# Nanobody mutations against a sponge calponin-homology protein

The target is a calponin-homology (CH) domain-containing protein from Amphimedon queenslandica.

Target sequence: MSSLVEEMESKTSLDAEWKRIQEKTFTRWCNEQLKYREIVLSDLAEGLSNGVNLIHLLELLSTKPLGRYNKKPRVHAQRMENVDMALNFITKIEKIRLVNIGSGDIVGGNKKLILGLIWTLILHYQINLGLGLNDKSKNQKMSAKKALLGYINSKIPEKNIKDFTSDWNDGTAVAALVDGIAPGLCPEAETMDPKDALANAQHAMKLAEDWLSVPMNYRIM

Starting nanobody, numbered sequentially: QVQLQESGGGLVQAGGSLRLSCAASGRIFITLLDGWYRQAPGKERELVATIDFRGRTKYADSVRGRFTIARDNAKNTVYLQMNSLNPEDTAVYYCNALAYPNPDGPAEDYWGQGTQVTVSS

A model of the two together, with the target as the first chain:
């Protein structure tokens, strides 16, 4: 009983620390965009909750006008209107798919869902557009896949990665990529037993969540 | 109030070059996107080129390789260098800017009055 409670508390503490790291990283990313409006968020959830800064972020990322909005929302309905405008722009104008998030989640300061929204924007505007993955043609999609494979093989040439499926099944490629991006972060990558696929993948993915957020945010900027 | 003024249009022989300028005046907090559009008689206005605040450019297929858009931030001026002109380039050219006139307001679109470019054969 005591040992199980200690394990549960340890996992809860690690999850809380990971969430705090993500909040810090994503807040910094938002501020690198918002600096062009001379805006600085101190708290990601609070800073985005009334919709004003989210609208400005989207205008900067997209270089498109969103329209008129409530500059100083004083009531819940005005905050909801701002956030509705932002989410409709994301889904209907920018054609970005959102899952399980509504305007009330943002106005209510739901940190988990706000982090998911910001990650979706990072993926769309810095990763997919930077690699050309959101271009209209089928040929552009093939070119972006080839470019991504080229990047991966520049970091882990010894793995000779040719696909995004079978070459990744034993978790050793993910571990090697994490260590190739940040040498010394996952030194176990060279000695991992391919037979331990689940453990390899879990270890590497935990390390990669931090690195994919940090290196991709700053490298693209 | 923000105003855009084009200049540099005129008559030119086929194969020649022109450089259009678009000077912005008035209060501008930040410009997100500058663009050149053109409208030939009886046709819809069409995009020619854009340059965003990060310096990224886009061109219509019909002008790629012949036209170059550039911005001089110190002069608040956007240029369109047009080389290897042909009669199909004959149009009124308009500059456009998406900009924040105020730090806490919405982004707004601004348009110039247009400048005529005529390319003779």
């Amino acid at each position: 009983m005591s040992s199980l409670v200690e394990e549960m508390e340890s996992k809860t503490s690690l999850d809380a620390e990971w969430k705090r790291i993500q909040e810090k990283t994503f807040t910094r990313w938002c501020n690198e965009q918002l600096k062009y409006r001379e805006i600085v968020l101190s708290d990601l959830a609070e800073g985005l909750s009334n919709g004003v800064n989210l609208i400005h972020l989207l205008e900067l990322l997209s270089t498109k006008p969103l329209g008129r909005y409530n500059k100083k929302p004083r009531v819940h309905a005005q905050r909801m209107e701002n956030v509705d405008m932002a989410l409709n722009f994301i889904t209907k104008i920018e054609k970005i798919r959102l899952v399980n998030i509504g305007s009330g989640d943002i106005v209510g300061g739901n940190k988990k869902l706000i982090l998911g929204l910001i990650w979706t924007l990072i993926l769309h505007y810095q990763i997919n557009l930077g690699l050309g993955l959101n271009d209209k043609s089928k040929n552009q999609k093939m070119s972006a896949k080839k470019a991504l494979l080229g990047y991966i093989n520049s970091k882990i040439p010894e793995k000779n990665i040719k696909d995004f499926t079978s070459d990744w099944n034993d978790g050793t490629a993910v571990a090697a990529l994490v260590d190739g991006i940040a040498p010394g972060l996952c030194p176990e990558a060279e000695t991992m037993d391919p037979k331990d696929a689940l453990a390899n993948a879990q270890h590497a993915m935990k390390l990669a969540e931090d690195w994919l957020s940090v290196p991709m945010n700053y490298r693209i900027m | 109030q923000v105003q855009l003024q084009e200049s540099g249009g005129g008559l030119v022989q086929a194969g020649g070059s022109l450089r259009l300028s678009c000077a912005a005046s008035g209060r501008i907090f930040i410009t997100l996107l500058d663009g050149w559009y053109r409208q030939a008689p009886g046709k819809e206005r069409e995009l020619v080129a854009t340059i965003d605040f990060r310096g990224r450019t886009k061109y219509a297929d019909s002008v790629r390789g012949r036209f170059t858009i550039a911005r001089d931030n110190a002069k608040n001026t956007v240029y369109l260098q047009m080389n290897s002109l042909n009669p199909e380039d004959t149009a009124v050219y308009y500059c456009n800017a998406l900009a924040y006139p105020n730090p806490d307001g919405p982004a707004e679109d601004y348009w110039g009055q247009g400048t005529q470019v005529t390319v003779s054969s």

All structures and effects described here are computed predictions and may not reflect real binding.

## Asp52→Trp and Gly105→Arg

What happens when both nanobody positions grow?

Result: The variant ranks far worse than the starting design, the initial reference. Asp52 in CDR2 grazed target Thr63, and Gly105 in CDR3 lay near target Tyr69 and Lys71. No reliable pose emerges, perhaps because either larger side chain crowds the interface.

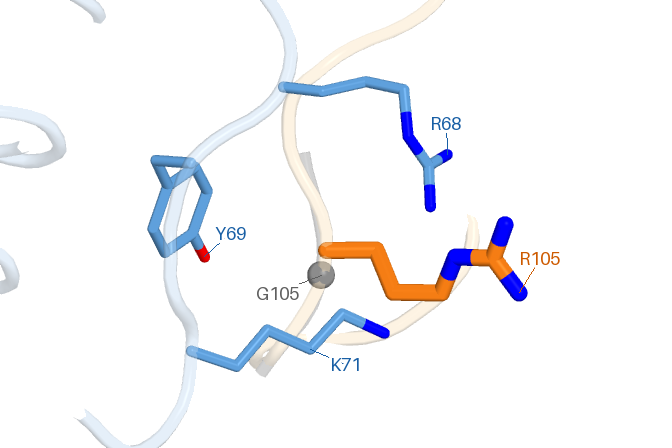
Gly105→Arg overlaid on the reference pose, old residue gray and new orange, with target Arg68, Tyr69 and Lys71 blue. Each close-up shows one of several predicted models, with close polar atoms joined by dashes; a bond that most other predictions lack is treated as absent in the text.

## Leu32→Pro

How does proline fare in CDR1?

Result: Predicted binding is much worse. Leu32 rested against target Glu59, and the model now cannot place the nanobody confidently. Proline may remove that packing or distort the loop.

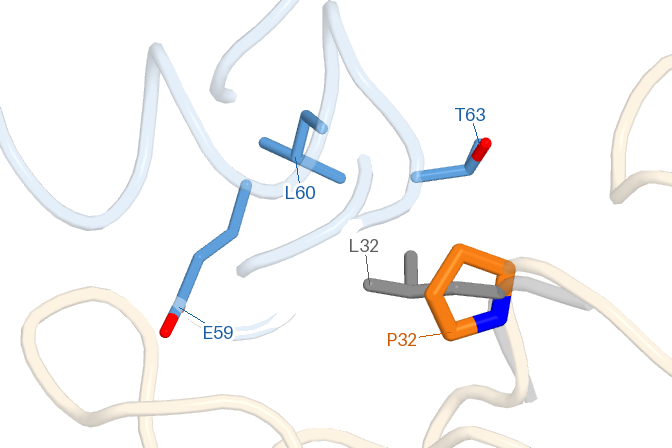
Leu32→Pro overlaid on the reference pose, near target Glu59, Leu60 and Thr63.

## Arg56→Ile

Does losing this CDR2 charge matter?

Result: The modelled interaction gets stronger, and this becomes the reference. Neither side chain steadily touches the target, so the effect may be indirect. Nanobody Ile30 shifts from target Tyr36 to Arg37, and nanobody Leu32 reaches target Leu60, whose backbone loses a hydrogen bond from nanobody Arg54.

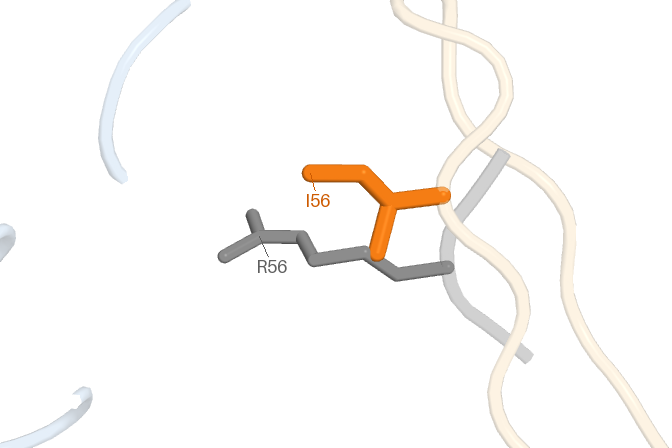
Arg56→Ile, with no target residue close enough to draw.

## Asp52→Thr and Asp104→Gln

What if two aspartates become neutral?

Result: This pair ranks far below the reference. Asp52 only brushed target Thr63, while Asp104's backbone hydrogen-bonded to target Tyr69. Without a trustworthy pose, contacts cannot explain the drop.

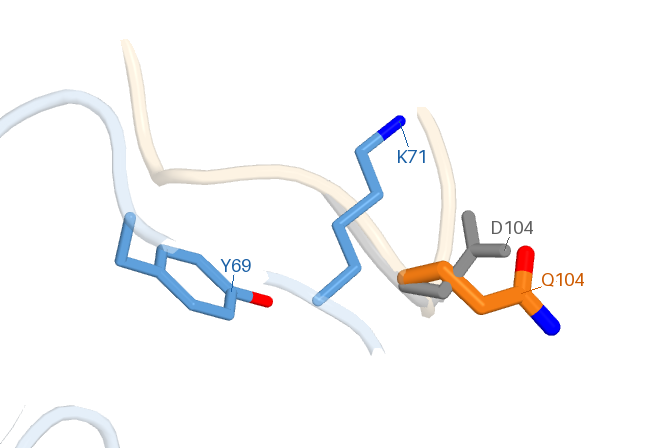
Asp104→Gln overlaid on the reference pose, near target Tyr69 and Lys71.

## Leu98→Phe and Pro103→Asp

How do an aromatic ring and an acid suit CDR3?

Result: They are predicted to destabilize the complex greatly. Phe98 still packs against target Thr63, Lys64 and Pro65, and Asp103 keeps the backbone bond to target Arg37. However, nanobody Tyr100 and Asp104 lose hydrogen bonds to target Arg37 and Tyr69 respectively. The ring may shift the loop, or target Glu38 may repel the acid.

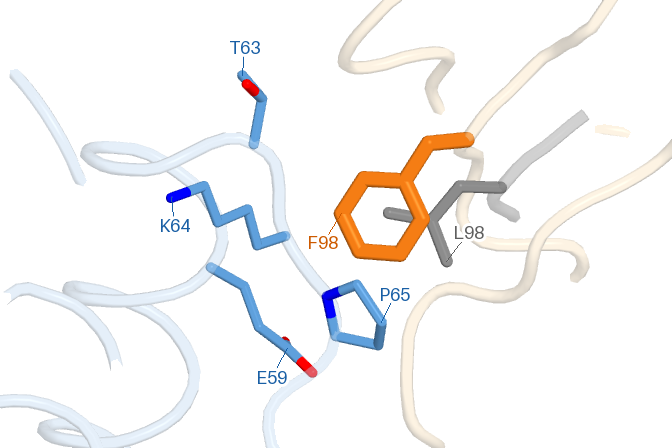
Leu98→Phe beside target Glu59, Thr63, Lys64 and Pro65.

## Ala99→Leu and Pro103→Arg

What about leucine and a positive charge in CDR3?

Result: The variant is predicted to bind better and becomes the reference. Arg103 keeps the backbone bond to target Arg37 and adds a salt bridge to target Glu38. Nanobody Asp104's backbone bond moves from target Tyr69 to Lys71. The charge pairing is a plausible cause, though Leu99, which like alanine makes no steady contact, could help indirectly.

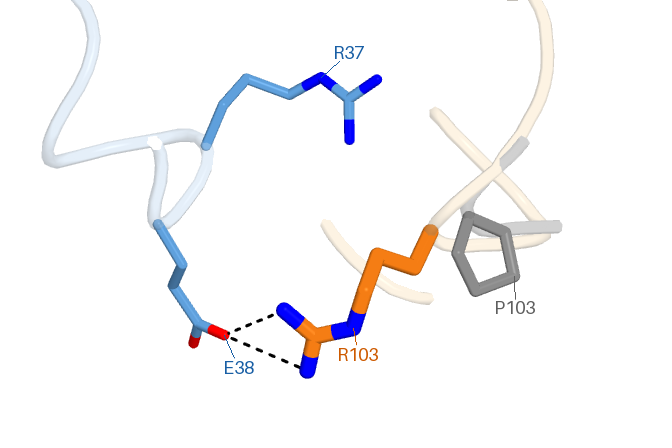
Pro103→Arg beside target Arg37 and Glu38.

## Phe29→Val and Tyr100→Phe

What follows from trimming two aromatic residues?

Result: The modelled interaction gets weaker. Val29 loses phenylalanine's packing against target Arg37 and Glu38. Phe100 still lies against target Arg37 and Glu59 but lacks tyrosine's hydrogen bonds to target His56 and Glu59. Either loss could matter.

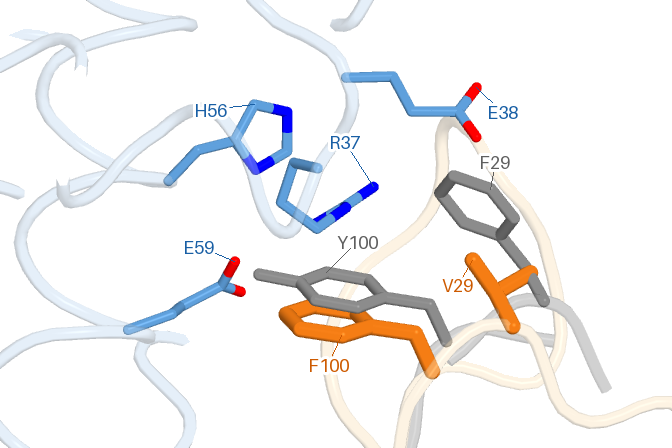
Phe29→Val and Tyr100→Phe with target Arg37, Glu38, His56 and Glu59.

## Arg103→Asn and Asp104→Gln

How do amides compare with these CDR3 charges?

Result: They rank worse. Asn103 adds a hydrogen bond to target Arg37's backbone but gives up the salt bridge to target Glu38, and Gln104 loses the backbone bond to target Lys71. The new bond apparently does not compensate.

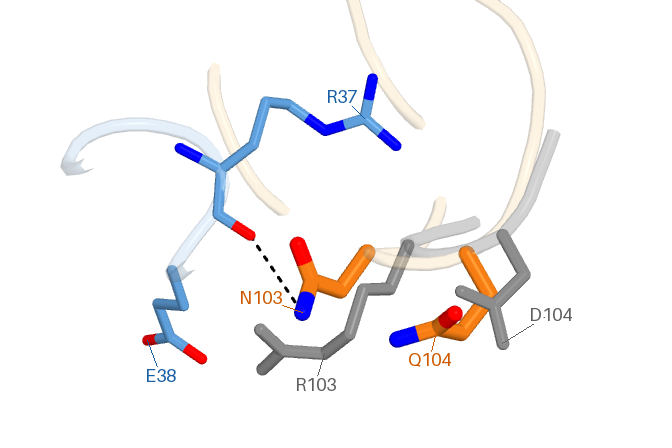
Arg103→Asn and Asp104→Gln with target Arg37 and Glu38.

## Lys58→Asn

Does this CDR2 lysine matter?

Result: Predicted binding is essentially unchanged, and Lys58 stays. Neither residue makes lasting contact with the target, which may explain the tolerance.

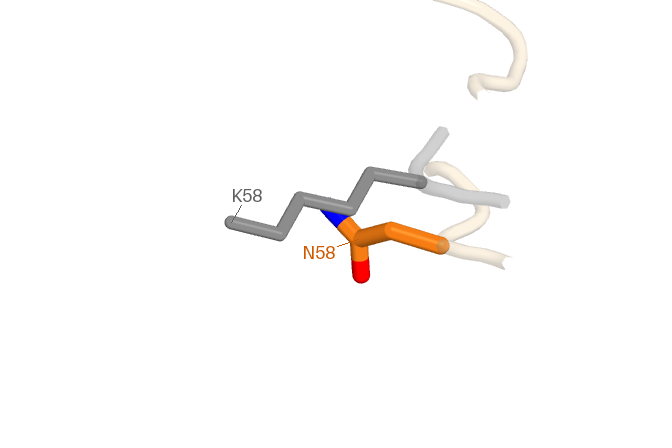
Lys58→Asn, with no target residue within drawing range.

## Tyr100→Phe

What does removing only the hydroxyl do?

Result: It is predicted to destabilize the complex. The ring still packs against target Arg37 and Glu59, but the hydrogen bonds to target His56 and Glu59 disappear. With this mutation isolated, the position appears to favor a ring that can also hydrogen-bond.

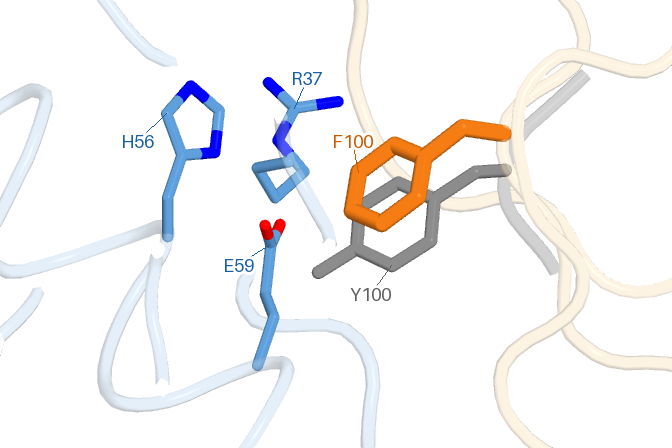
Tyr100→Phe beside target Arg37, His56 and Glu59.

## Ile30→Tyr and Pro106→Val

How do these CDR1 and CDR3 mutations combine?

Result: The variant is predicted to bind worse. Position 30 trades target Arg37 for Tyr36. Val106 touches target Gly67, Arg68 and Tyr69, where proline packed only against Tyr69. Broader contact may not offset losing proline's rigidity, though Tyr30 could also be responsible.

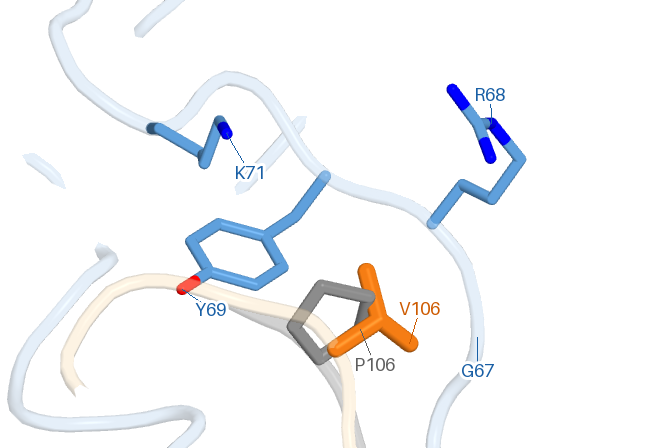
Pro106→Val beside target Gly67, Arg68, Tyr69 and Lys71.

## Leu98→Tyr and Tyr100→Phe

What if CDR3 carries its tyrosine at 98 instead?

Result: The ranking falls sharply. No dependable pose remains to show leucine's former packing against target Thr63, Lys64 and Pro65 being replaced. Phe100 alone cost less, suggesting that Tyr98 adds to the penalty, possibly through bulk.

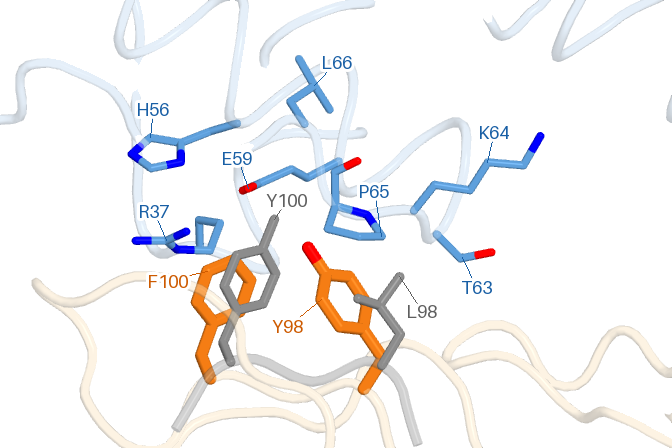
Leu98→Tyr and Tyr100→Phe with target Arg37, His56, Glu59 and Thr63 through Leu66.

## Phe53→Tyr and Gly105→His

How are two polar rings received?

Result: Predicted binding is far worse, and the pose is uncertain. Phe53 nestled against target Tyr36, Leu60 and Thr63, a largely nonpolar patch that may disfavor a hydroxyl. Gly105's backbone bonded to target Tyr69, an arrangement histidine might disturb.

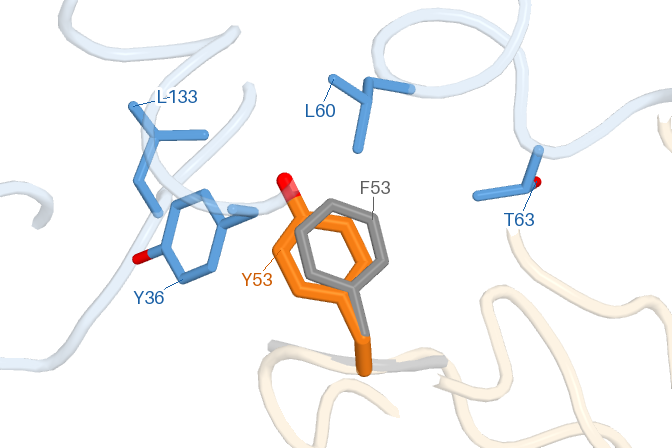
Phe53→Tyr overlaid on the reference pose, near target Tyr36, Leu60, Thr63 and Leu133.

## Tyr100→Trp and Asp109→Glu

What do a larger ring and a longer acid bring to CDR3?

Result: They are predicted to stabilize the complex, making this the reference. Trp100 loses the bond to target His56 but keeps the one to Glu59, and extends its packing from target Arg37 and Glu59 to Leu60. Nanobody Ala107 gains a backbone bond to target Glu59. Glu109 loses aspartate's faint contact with target Pro65, so tryptophan is the likelier contributor, though it is not tested alone.

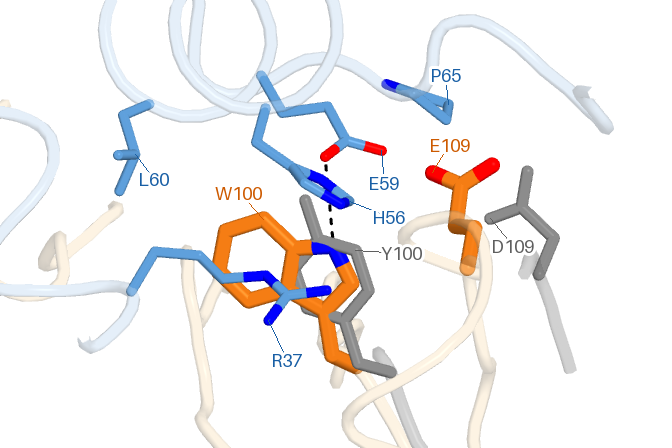
Tyr100→Trp and Asp109→Glu with target Arg37, His56, Glu59, Leu60 and Pro65.

## Gly105→Phe

What does a ring at this CDR3 glycine do on its own?

Result: The modelled interaction weakens. Glycine's backbone bond to target Tyr69 disappears, and phenylalanine only skims target Arg37 and Tyr69. The loop may need glycine's small size or backbone freedom.

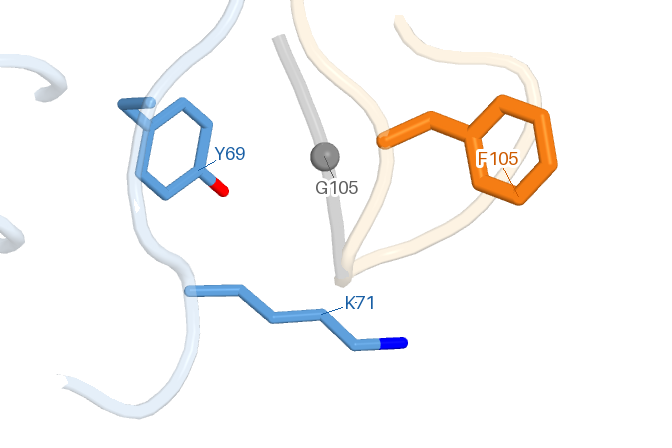
Gly105→Phe beside target Tyr69 and Lys71.

## Phe29→Tyr

What does an added hydroxyl do in CDR1?

Result: The variant ranks about level with the reference, so Phe29 stays. Tyrosine keeps the packing against target Arg37 and Glu38 and adds hydrogen bonds to Glu38 and Arg37's backbone. These may merely replace bonds to water.

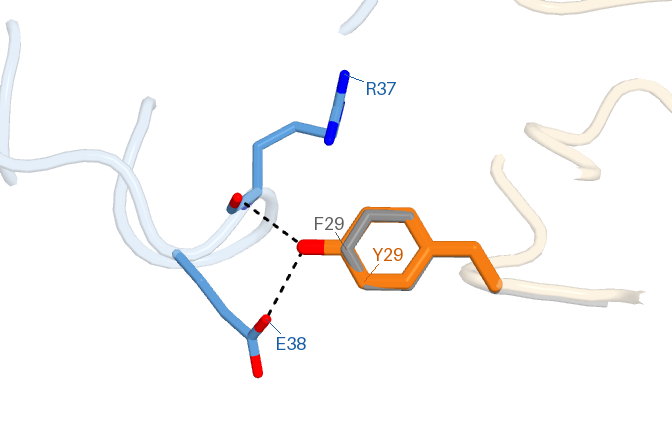
Phe29→Tyr beside target Arg37 and Glu38.

## Pro106→Ile

How does isoleucine compare with this CDR3 proline?

Result: It ranks far worse. In this reference, proline lies against target Gly67, Arg68 and Tyr69, whereas the variant has no convincing pose. As with valine, a branched side chain may fail to preserve the loop's shape.

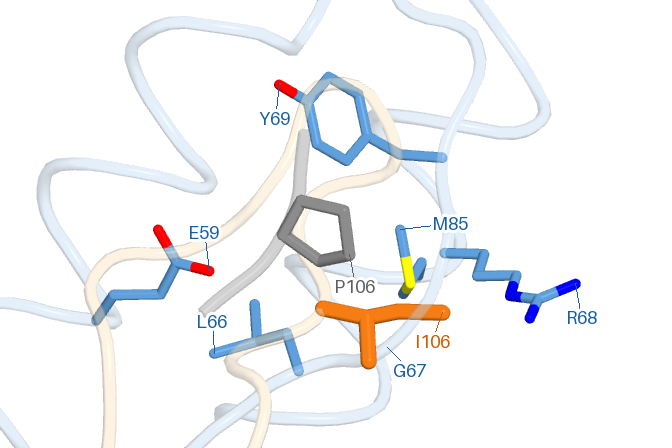
Pro106→Ile overlaid on the reference pose, near target Glu59, Leu66 through Tyr69, and Met85.

## The final design

The best design carries Arg56→Ile, Ala99→Leu, Tyr100→Trp, Pro103→Arg and Asp109→Glu. It ranks far better than the start, with a confidently predicted interface.

Final sequence: QVQLQESGGGLVQAGGSLRLSCAASGRIFITLLDGWYRQAPGKERELVATIDFRGITKYADSVRGRFTIARDNAKNTVYLQMNSLNPEDTAVYYCNALLWPNRDGPAEEYWGQGTQVTVSS

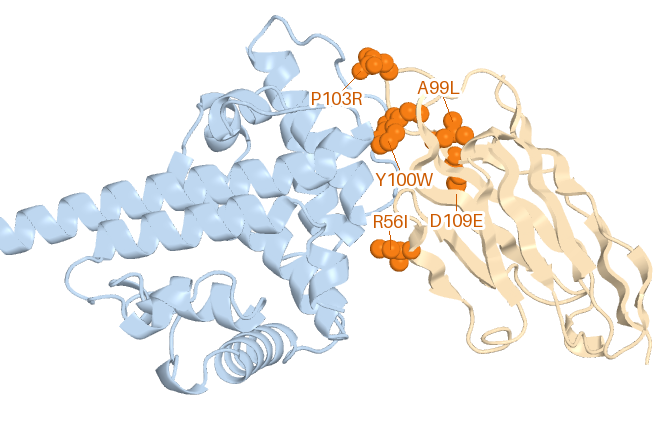
The final complex, target pale blue and nanobody pale orange, with side chains that differ from the start as orange spheres.

## What does this target want from a binder?

The predictions favor an aromatic hydrogen-bond donor at nanobody position 100, where tryptophan covers target Arg37, Glu59 and Leu60. They also favor arginine at 103, pairing with target Glu38, and phenylalanine or tyrosine at 29, against target Arg37 and Glu38.

Nonpolar nanobody residues carry the rest of the packing: Leu32 and Phe53 around target Leu60 and Thr63, and Leu98 against target Thr63 through Pro65. In CDR3, Gly105 and Pro106 appear to fit the backbone to the target loop around Tyr69. Ile56 is favored despite making no steady contact.

On these predictions, avoid proline at 32, phenylalanine at 100, bulk at 105 and branched replacements for Pro106. Aromatics at 98, tyrosine at 53 and substitutions at 52 also look risky, although each appears only alongside another mutation.